User: The target is an aminoglycoside phosphotransferase domain-containing protein from Rheinheimera.

Target sequence: MRALSHGASNQSYYVKTAQGEYVLRCYPAESTVCRQQELRCQHAAAAKGLAATPLCLNNHYQVMLSEYIRGAEPFDYARHGGSTLLSVLAQFHQLQVQTATLDYATYLPQLQAALPADSRADKTLQAALRQAAQQLSSLEPDLVLCHMDLHQGNLLWAADTLWLLDFEYSQQADSSLDLAAISLHFSLDKTAEAQMLADYARLRQCNELDALSAEKLLAEKLPAAKLLYSGFCWRWYLALPDCQTEANYWQQQVQGLAAVSLQTP

Starting minibinder: MKSKSREKREDLIAELSQSDEEANELMDKMFGNFIKSLRKIKKKGSDGEISDEIVEVFIKKLDKFIEELHKKADEILKKE

Predicted starting complex, target first:
Amino acid sequence: MRALSHGASNQSYYVKTAQGEYVLRCYPAESTVCRQQELRCQHAAAAKGLAATPLCLNNHYQVMLSEYIRGAEPFDYARHGGSTLLSVLAQFHQLQVQTATLDYATYLPQLQAALPADSRADKTLQAALRQAAQQLSSLEPDLVLCHMDLHQGNLLWAADTLWLLDFEYSQQADSSLDLAAISLHFSLDKTAEAQMLADYARLRQCNELDALSAEKLLAEKLPAAKLLYSGFCWRWYLALPDCQTEANYWQQQVQGLAAVSLQTP
Amino acid sequence: MKSKSREKREDLIAELSQSDEEANELMDKMFGNFIKSLRKIKKKGSDGEISDEIVEVFIKKLDKFIEELHKKADEILKKE
Repeated sequence: MRALSHGASNQSYYVKTAQGEYVLRCYPAESTVCRQQELRCQHAAAAKGLAATPLCLNNHYQVMLSEYIRGAEPFDYARHGGSTLLSVLAQFHQLQVQTATLDYATYLPQLQAALPADSRADKTLQAALRQAAQQLSSLEPDLVLCHMDLHQGNLLWAADTLWLLDFEYSQQADSSLDLAAISLHFSLDKTAEAQMLADYARLRQCNELDALSAEKLLAEKLPAAKLLYSGFCWRWYLALPDCQTEANYWQQQVQGLAAVSLQTP
Repeated sequence: MKSKSREKREDLIAELSQSDEEANELMDKMFGNFIKSLRKIKKKGSDGEISDEIVEVFIKKLDKFIEELHKKADEILKKE
């Protein structure tokens, strides 16, 4: 048995037995994340070949056992290609899984409660996050099963395809939030970002007219979605010990995106 | 990608591990001392290690658990 990763909140172990190879994922005892919802998401993804098969969840001890993906390497956006990521994501988004739905009225106070308590910049950033939520909510919703954590560490390349990891934040949300995550985590420029929206829309829609309409709507959503997702990452790292560098990075992303948002709609 | 036949079997195993009361009880017994030991080591940092004896017991119980799931899956698939 060996450790596979030292995540910010979770620990995974490789376990080899006479029956096979497994990943044991250990969660903090104090975690409030719904592990049954996480399991349902991973099971549905695995049934479509998008994730490792989950074998068991023990809520009492906060552990999950899954099959091991042999021969995996980290996903590389430039080398493996964004089209494969978008194909896998579009399949994941269409999974029928019972989850909570992201509610900004509940979520934003929780996010803001993790921010530094006394700052004039916090009040400005809080207002910008609220405005972004209002802007996104004013547009026609596309509620899908979002992953909500699409960084390089949750993407593995094996057997000429992409595998998704870590479904603890997966829930019903607007599809633009996962597209925002990809743009931010992989530092897409405007050209690559526009190509991502065009490709995703054509994977989701049955015909070109609907795809063009969806693409335009996604482009309108994306600035607000990027600001919101950056706020999620900022809060996430503030809640973790010894992650001040990451928290500062995402605070700067929120500040930069809020400044652009205030210039023009 | 896995073959369709293998995917069907693996989906059944995953469903059994969630819904079978006997499987859930076995999992609780299997994880007890092992996870307590892991959390104790994480709390101490790099100074603590799980004893090879505890790891060996866990691996043997895990093998039996996986074997029982396969047996139940085989029984269901034979009836179909």

Every structure and binding effect here comes from computational prediction rather than measurement.

Summarise the predicted binding consequence of the binder changes Arg39Asn + Asp63Val.

Model: Reduced binding is predicted, so the start remains the running best. Binder Arg39 hydrogen-bonds to the backbone of target Tyr61, and Asp63 to target Thr17 and the backbone of Ala18 and Gln19. Asparagine is shorter and valine's side chain cannot hydrogen-bond, so either could contribute. The variant has no reliable placement.

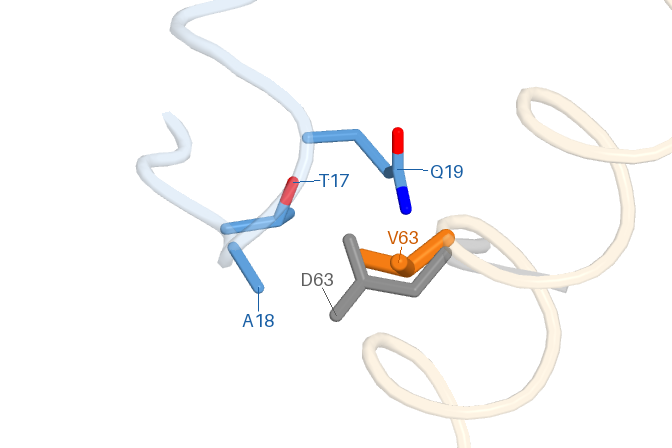
Asp63Val overlaid on the earlier pose near target Thr17, Ala18 and Gln19, with the old side chain gray, the new orange and the target blue. Dashes in these pictures mark polar contacts in a single prediction; only those that persist from model to model count as bonds in the text.

User: Does Asp63Ser damage the interface?

Model: Yes, predicted binding suffers, and the pose becomes uncertain. Serine is polar but shorter and uncharged, so it probably cannot reproduce aspartate's bonds from the binder's third helix to the target's Thr17 to Gln19 stretch.

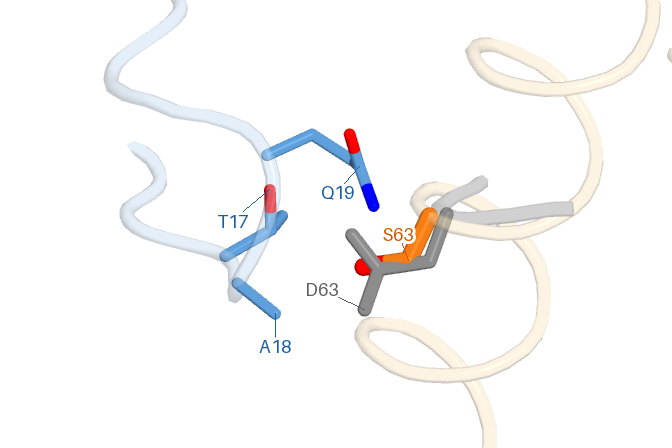
Asp63Ser beside target Thr17, Ala18 and Gln19.

User: Is Phe34Met predicted to bind more strongly or more weakly?

Model: Weaker, in the prediction. Phe34, on the binder's second helix, rests against target Met1 and Leu24. Flexible methionine may hold that patch less firmly in this design, but no dependable pose emerges to check.

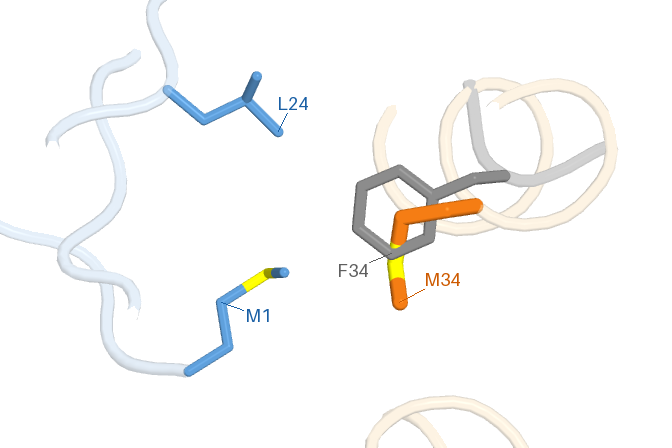
Phe34Met near target Met1 and Leu24.

User: Summarise the expected effect of Ala14Leu.

Model: Greatly enhanced binding is predicted, making this the running best. On the binder's first helix, alanine only grazes target His43, Thr53 and Pro54. Leucine settles against target Leu39, His43, Pro54 and Leu55, apparently filling a largely hydrophobic hollow. Elsewhere, binder Lys2 gains a hydrogen bond to the backbone of target Ala46, and binder Gln18 one to target Gln36.

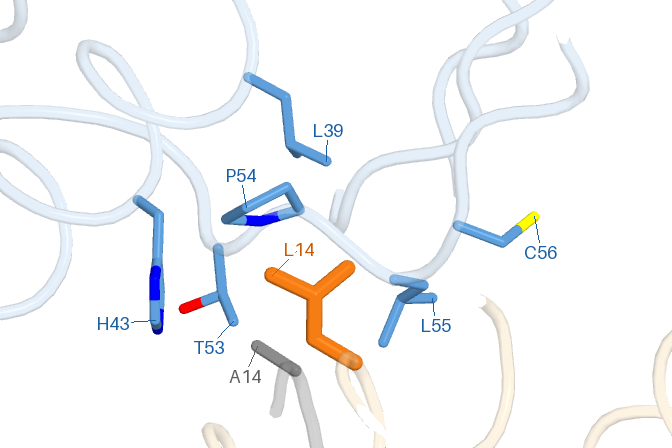
Ala14Leu among target Leu39, His43, Thr53, Pro54, Leu55 and Cys56.

User: Would Asp11Glu + Phe34Asp harm the interface?

Model: Yes, predicted binding falls far below the running best, with no trustworthy pose. Lengthening binder Asp11 may disturb its hydrogen bond to target His43, while Asp34 puts a charge where a ring met nonpolar target Met1 and Leu24. Their shares cannot be separated.

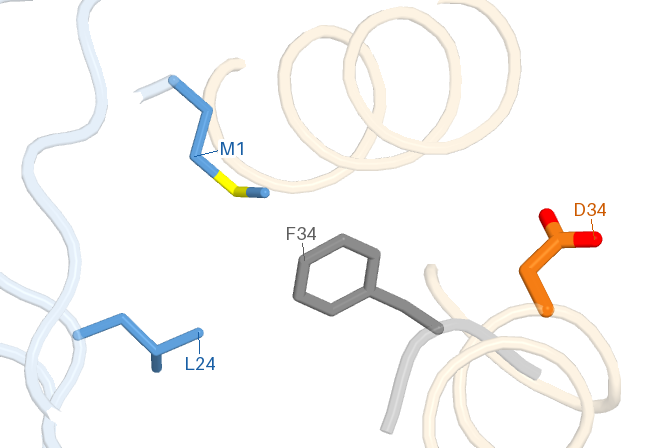
Phe34Asp overlaid on the earlier pose near target Met1 and Leu24.

User: Stronger or weaker for Ile66Leu + Glu67Ala?

Model: Neither; predicted binding is about equal, and the running best stays. On the binder's third helix, Leu66 keeps isoleucine's contact with target Tyr22 but loses Gln19. Binder position 67 only brushes target Gln19 as either residue, so little seems at stake there.

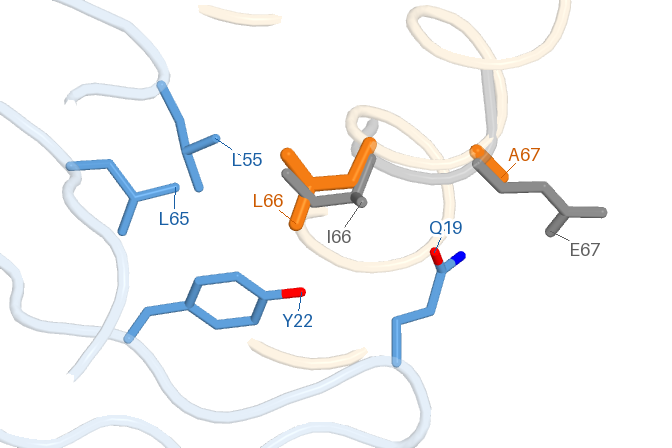
Ile66Leu + Glu67Ala with target Gln19, Tyr22, Leu55 and Leu65.

User: Summarise the predicted consequence of Phe65Tyr.

Model: Sharply reduced binding is predicted. Either ring lies against target Cys56, but binder Lys2, Ser17 and Asp28 lose hydrogen bonds to target Ala46, Leu55 and Asn58, respectively, despite some new contacts elsewhere. The added hydroxyl may fit poorly and shift the surrounding interface.

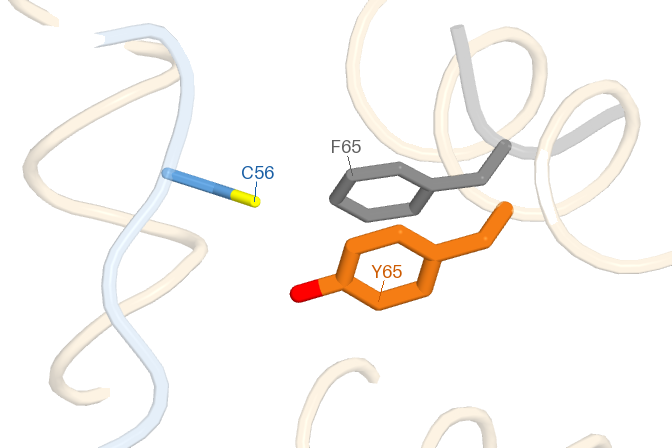
Phe65Tyr beside target Cys56.

User: Does Leu14Glu damage the interface?

Model: Yes, binding is expected to suffer badly, and the binder has no convincing placement. Leucine nestles among target Leu39, His43, Pro54 and Leu55, where burying a carboxylate would probably be costly. The site seems to need nonpolar character as well as size.

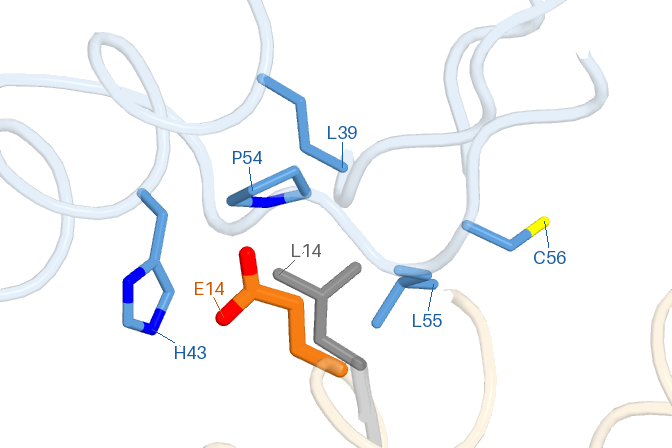
Leu14Glu among target Leu39, His43, Pro54, Leu55 and Cys56.

User: Pick the word for Lys43Glu + Asp63His: stronger or weaker?

Model: Much weaker, by prediction, with the pose unresolved. Binder Lys43 has no lasting target contact, whereas bulky histidine replaces the aspartate bonded to target Thr17, Ala18 and Gln19. That makes position 63 the likelier cause, though the charge reversal at 43 could contribute.

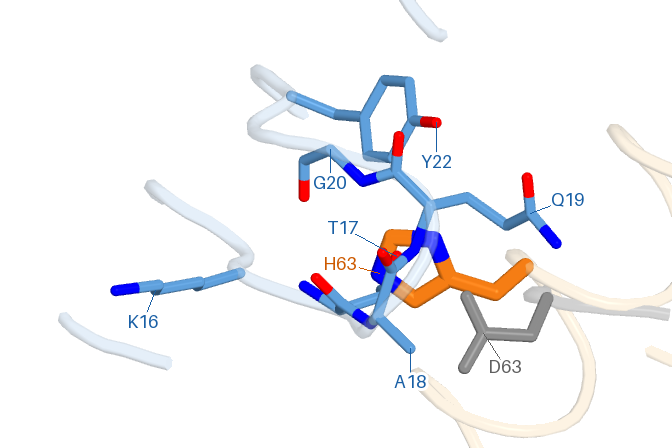
Asp63His overlaid on the earlier pose beside target Lys16 through Gly20 and Tyr22.

User: Summarise the expected effect of Glu21Pro + Phe34Met.

Model: Enhanced binding is predicted, and this becomes the running best, with Leu14 retained. Binder position 21 makes no steady target contact before or after. Met34 keeps target Met1 but loses Leu24. Binder Leu38 now reaches target Met1 too, and binder Gln18 trades its bond to target Gln36 for contact with Leu57.

These contacts do not clearly explain the gain. Proline may stabilise the start of the second helix, but Phe34Met alone fared worse in the starting design and Glu21Pro is never tested alone, so neither can take the credit.

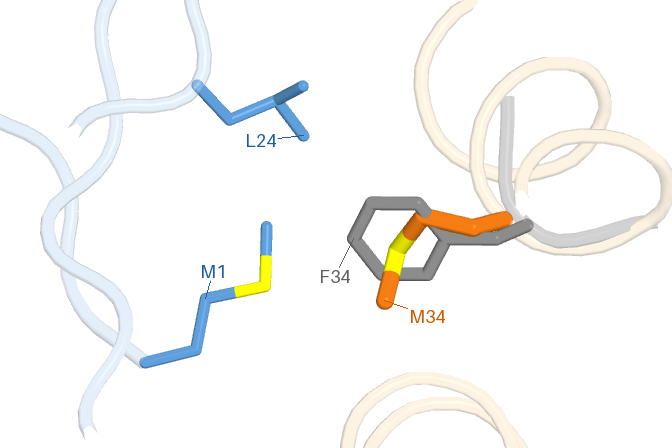
Phe34Met shown with target Met1 and Leu24.

User: Would Ile35Met harm the interface?

Model: No, predicted binding holds about level, and the running best is unchanged. Methionine preserves the second helix's contacts with target Tyr61 and Val63 and extends to Cys26. Either hydrophobic side chain seems to serve, with no evident benefit from the extra reach.

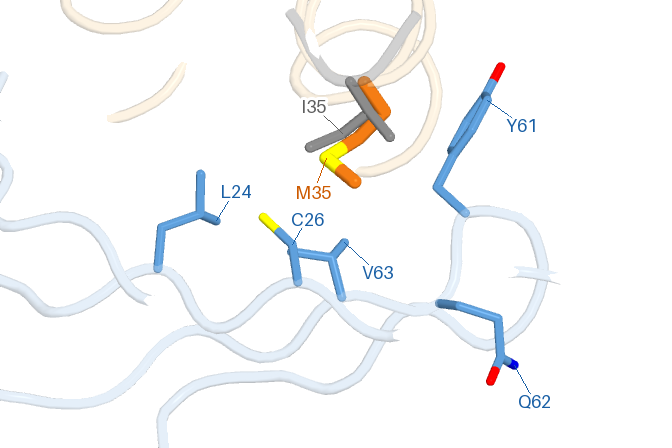
Ile35Met near target Leu24, Cys26, Tyr61, Gln62 and Val63.

User: Stronger or weaker for Ile66Leu by itself?

Model: Neither; it is predicted to be about equal and is not carried forward. Leucine again touches target Tyr22 and gives up Gln19, suggesting that this lost contact matters little.

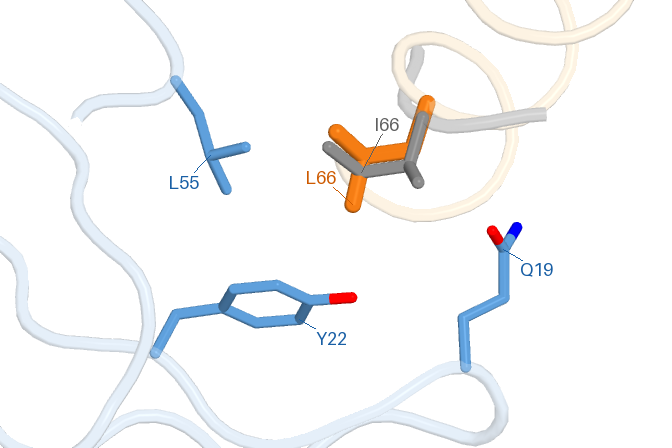
Ile66Leu near target Gln19, Tyr22 and Leu55.

User: Summarise the predicted consequence of Asp63Ser + Ile66Leu.

Model: Reduced binding is predicted. Binder Ser63 hydrogen-bonds to target Gln19 but loses aspartate's hold on Thr17 and Ala18, while binder Leu66 keeps only target Tyr22. Since Ile66Leu alone makes little difference to this same design, serine is the probable cause.

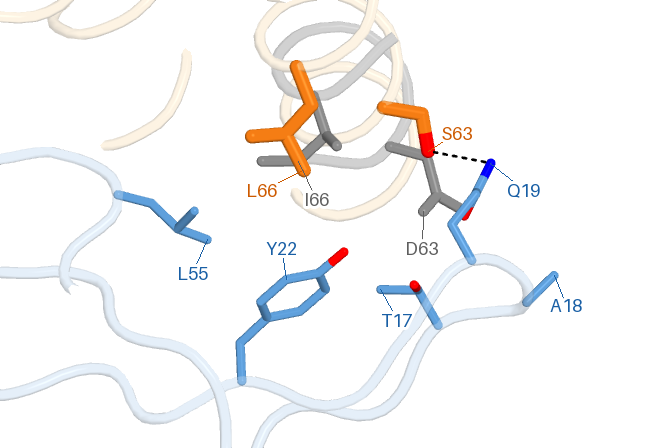
Asp63Ser + Ile66Leu with target Thr17, Ala18, Gln19, Tyr22 and Leu55.

User: Does Ile13Val + Phe65Tyr damage the interface?

Model: Yes, predicted binding suffers. Binder position 13 only skims target Leu55 either way, and Tyr65 still meets target Cys56. Although other contacts appear, binder Lys2 and Arg39 lose hydrogen bonds to the backbone of target Ala46 and Tyr27, respectively. Tyrosine is the likelier cause given its earlier result, but valine's effect is not isolated.

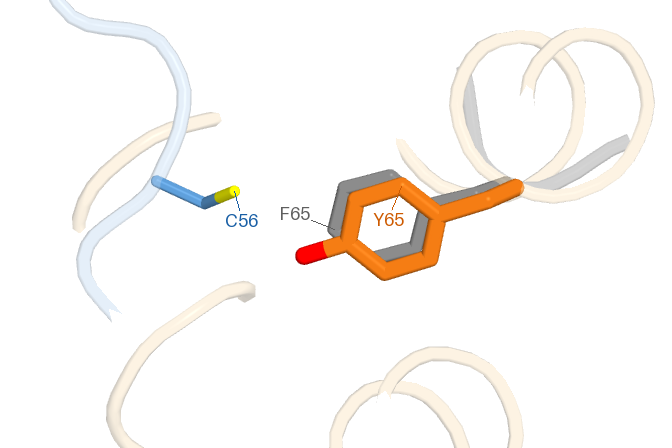
Phe65Tyr shown against target Cys56.

User: Which design is best overall?

Model: The one carrying Ala14Leu + Glu21Pro + Phe34Met, whose confidently modelled interface is predicted to bind far better than the start.

Final sequence: MKSKSREKREDLILELSQSDPEANELMDKMFGNMIKSLRKIKKKGSDGEISDEIVEVFIKKLDKFIEELHKKADEILKKE

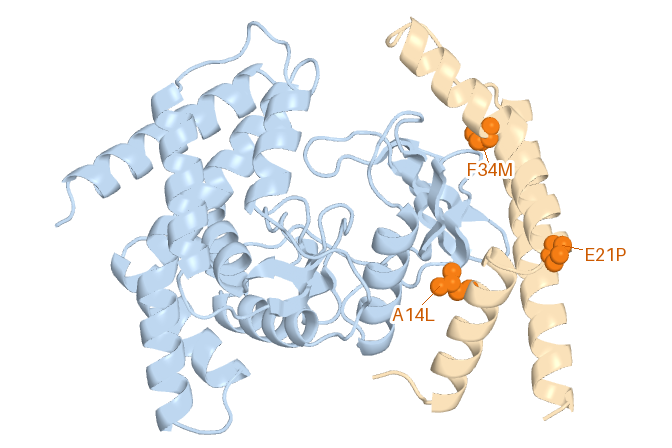
The final complex, with the target pale blue, the binder pale orange and the changed side chains as orange spheres.

User: What does this target want from a binder?

Model: The predictions favor a sizeable hydrophobic residue, here leucine, at binder position 14, against target Leu39, His43, Pro54 and Leu55. They favor aspartate at binder 63 for hydrogen bonds to target Thr17, Ala18 and Gln19, and phenylalanine at binder 65 against target Cys56.

Binder 34 appears to suit a nonpolar side chain facing target Met1, with methionine favored only in the design that also has Leu14 and Pro21. Binder 35 accepts isoleucine or methionine, and 66 isoleucine or leucine. Binder Phe31, Phe58 and Leu62 also cover the target's strands in the model, though their importance is untested.

The predictions argue against glutamate at binder 14, tyrosine at 65 and serine at 63. On evidence from paired changes only, they also discourage aspartate at 34 and valine or histidine at 63.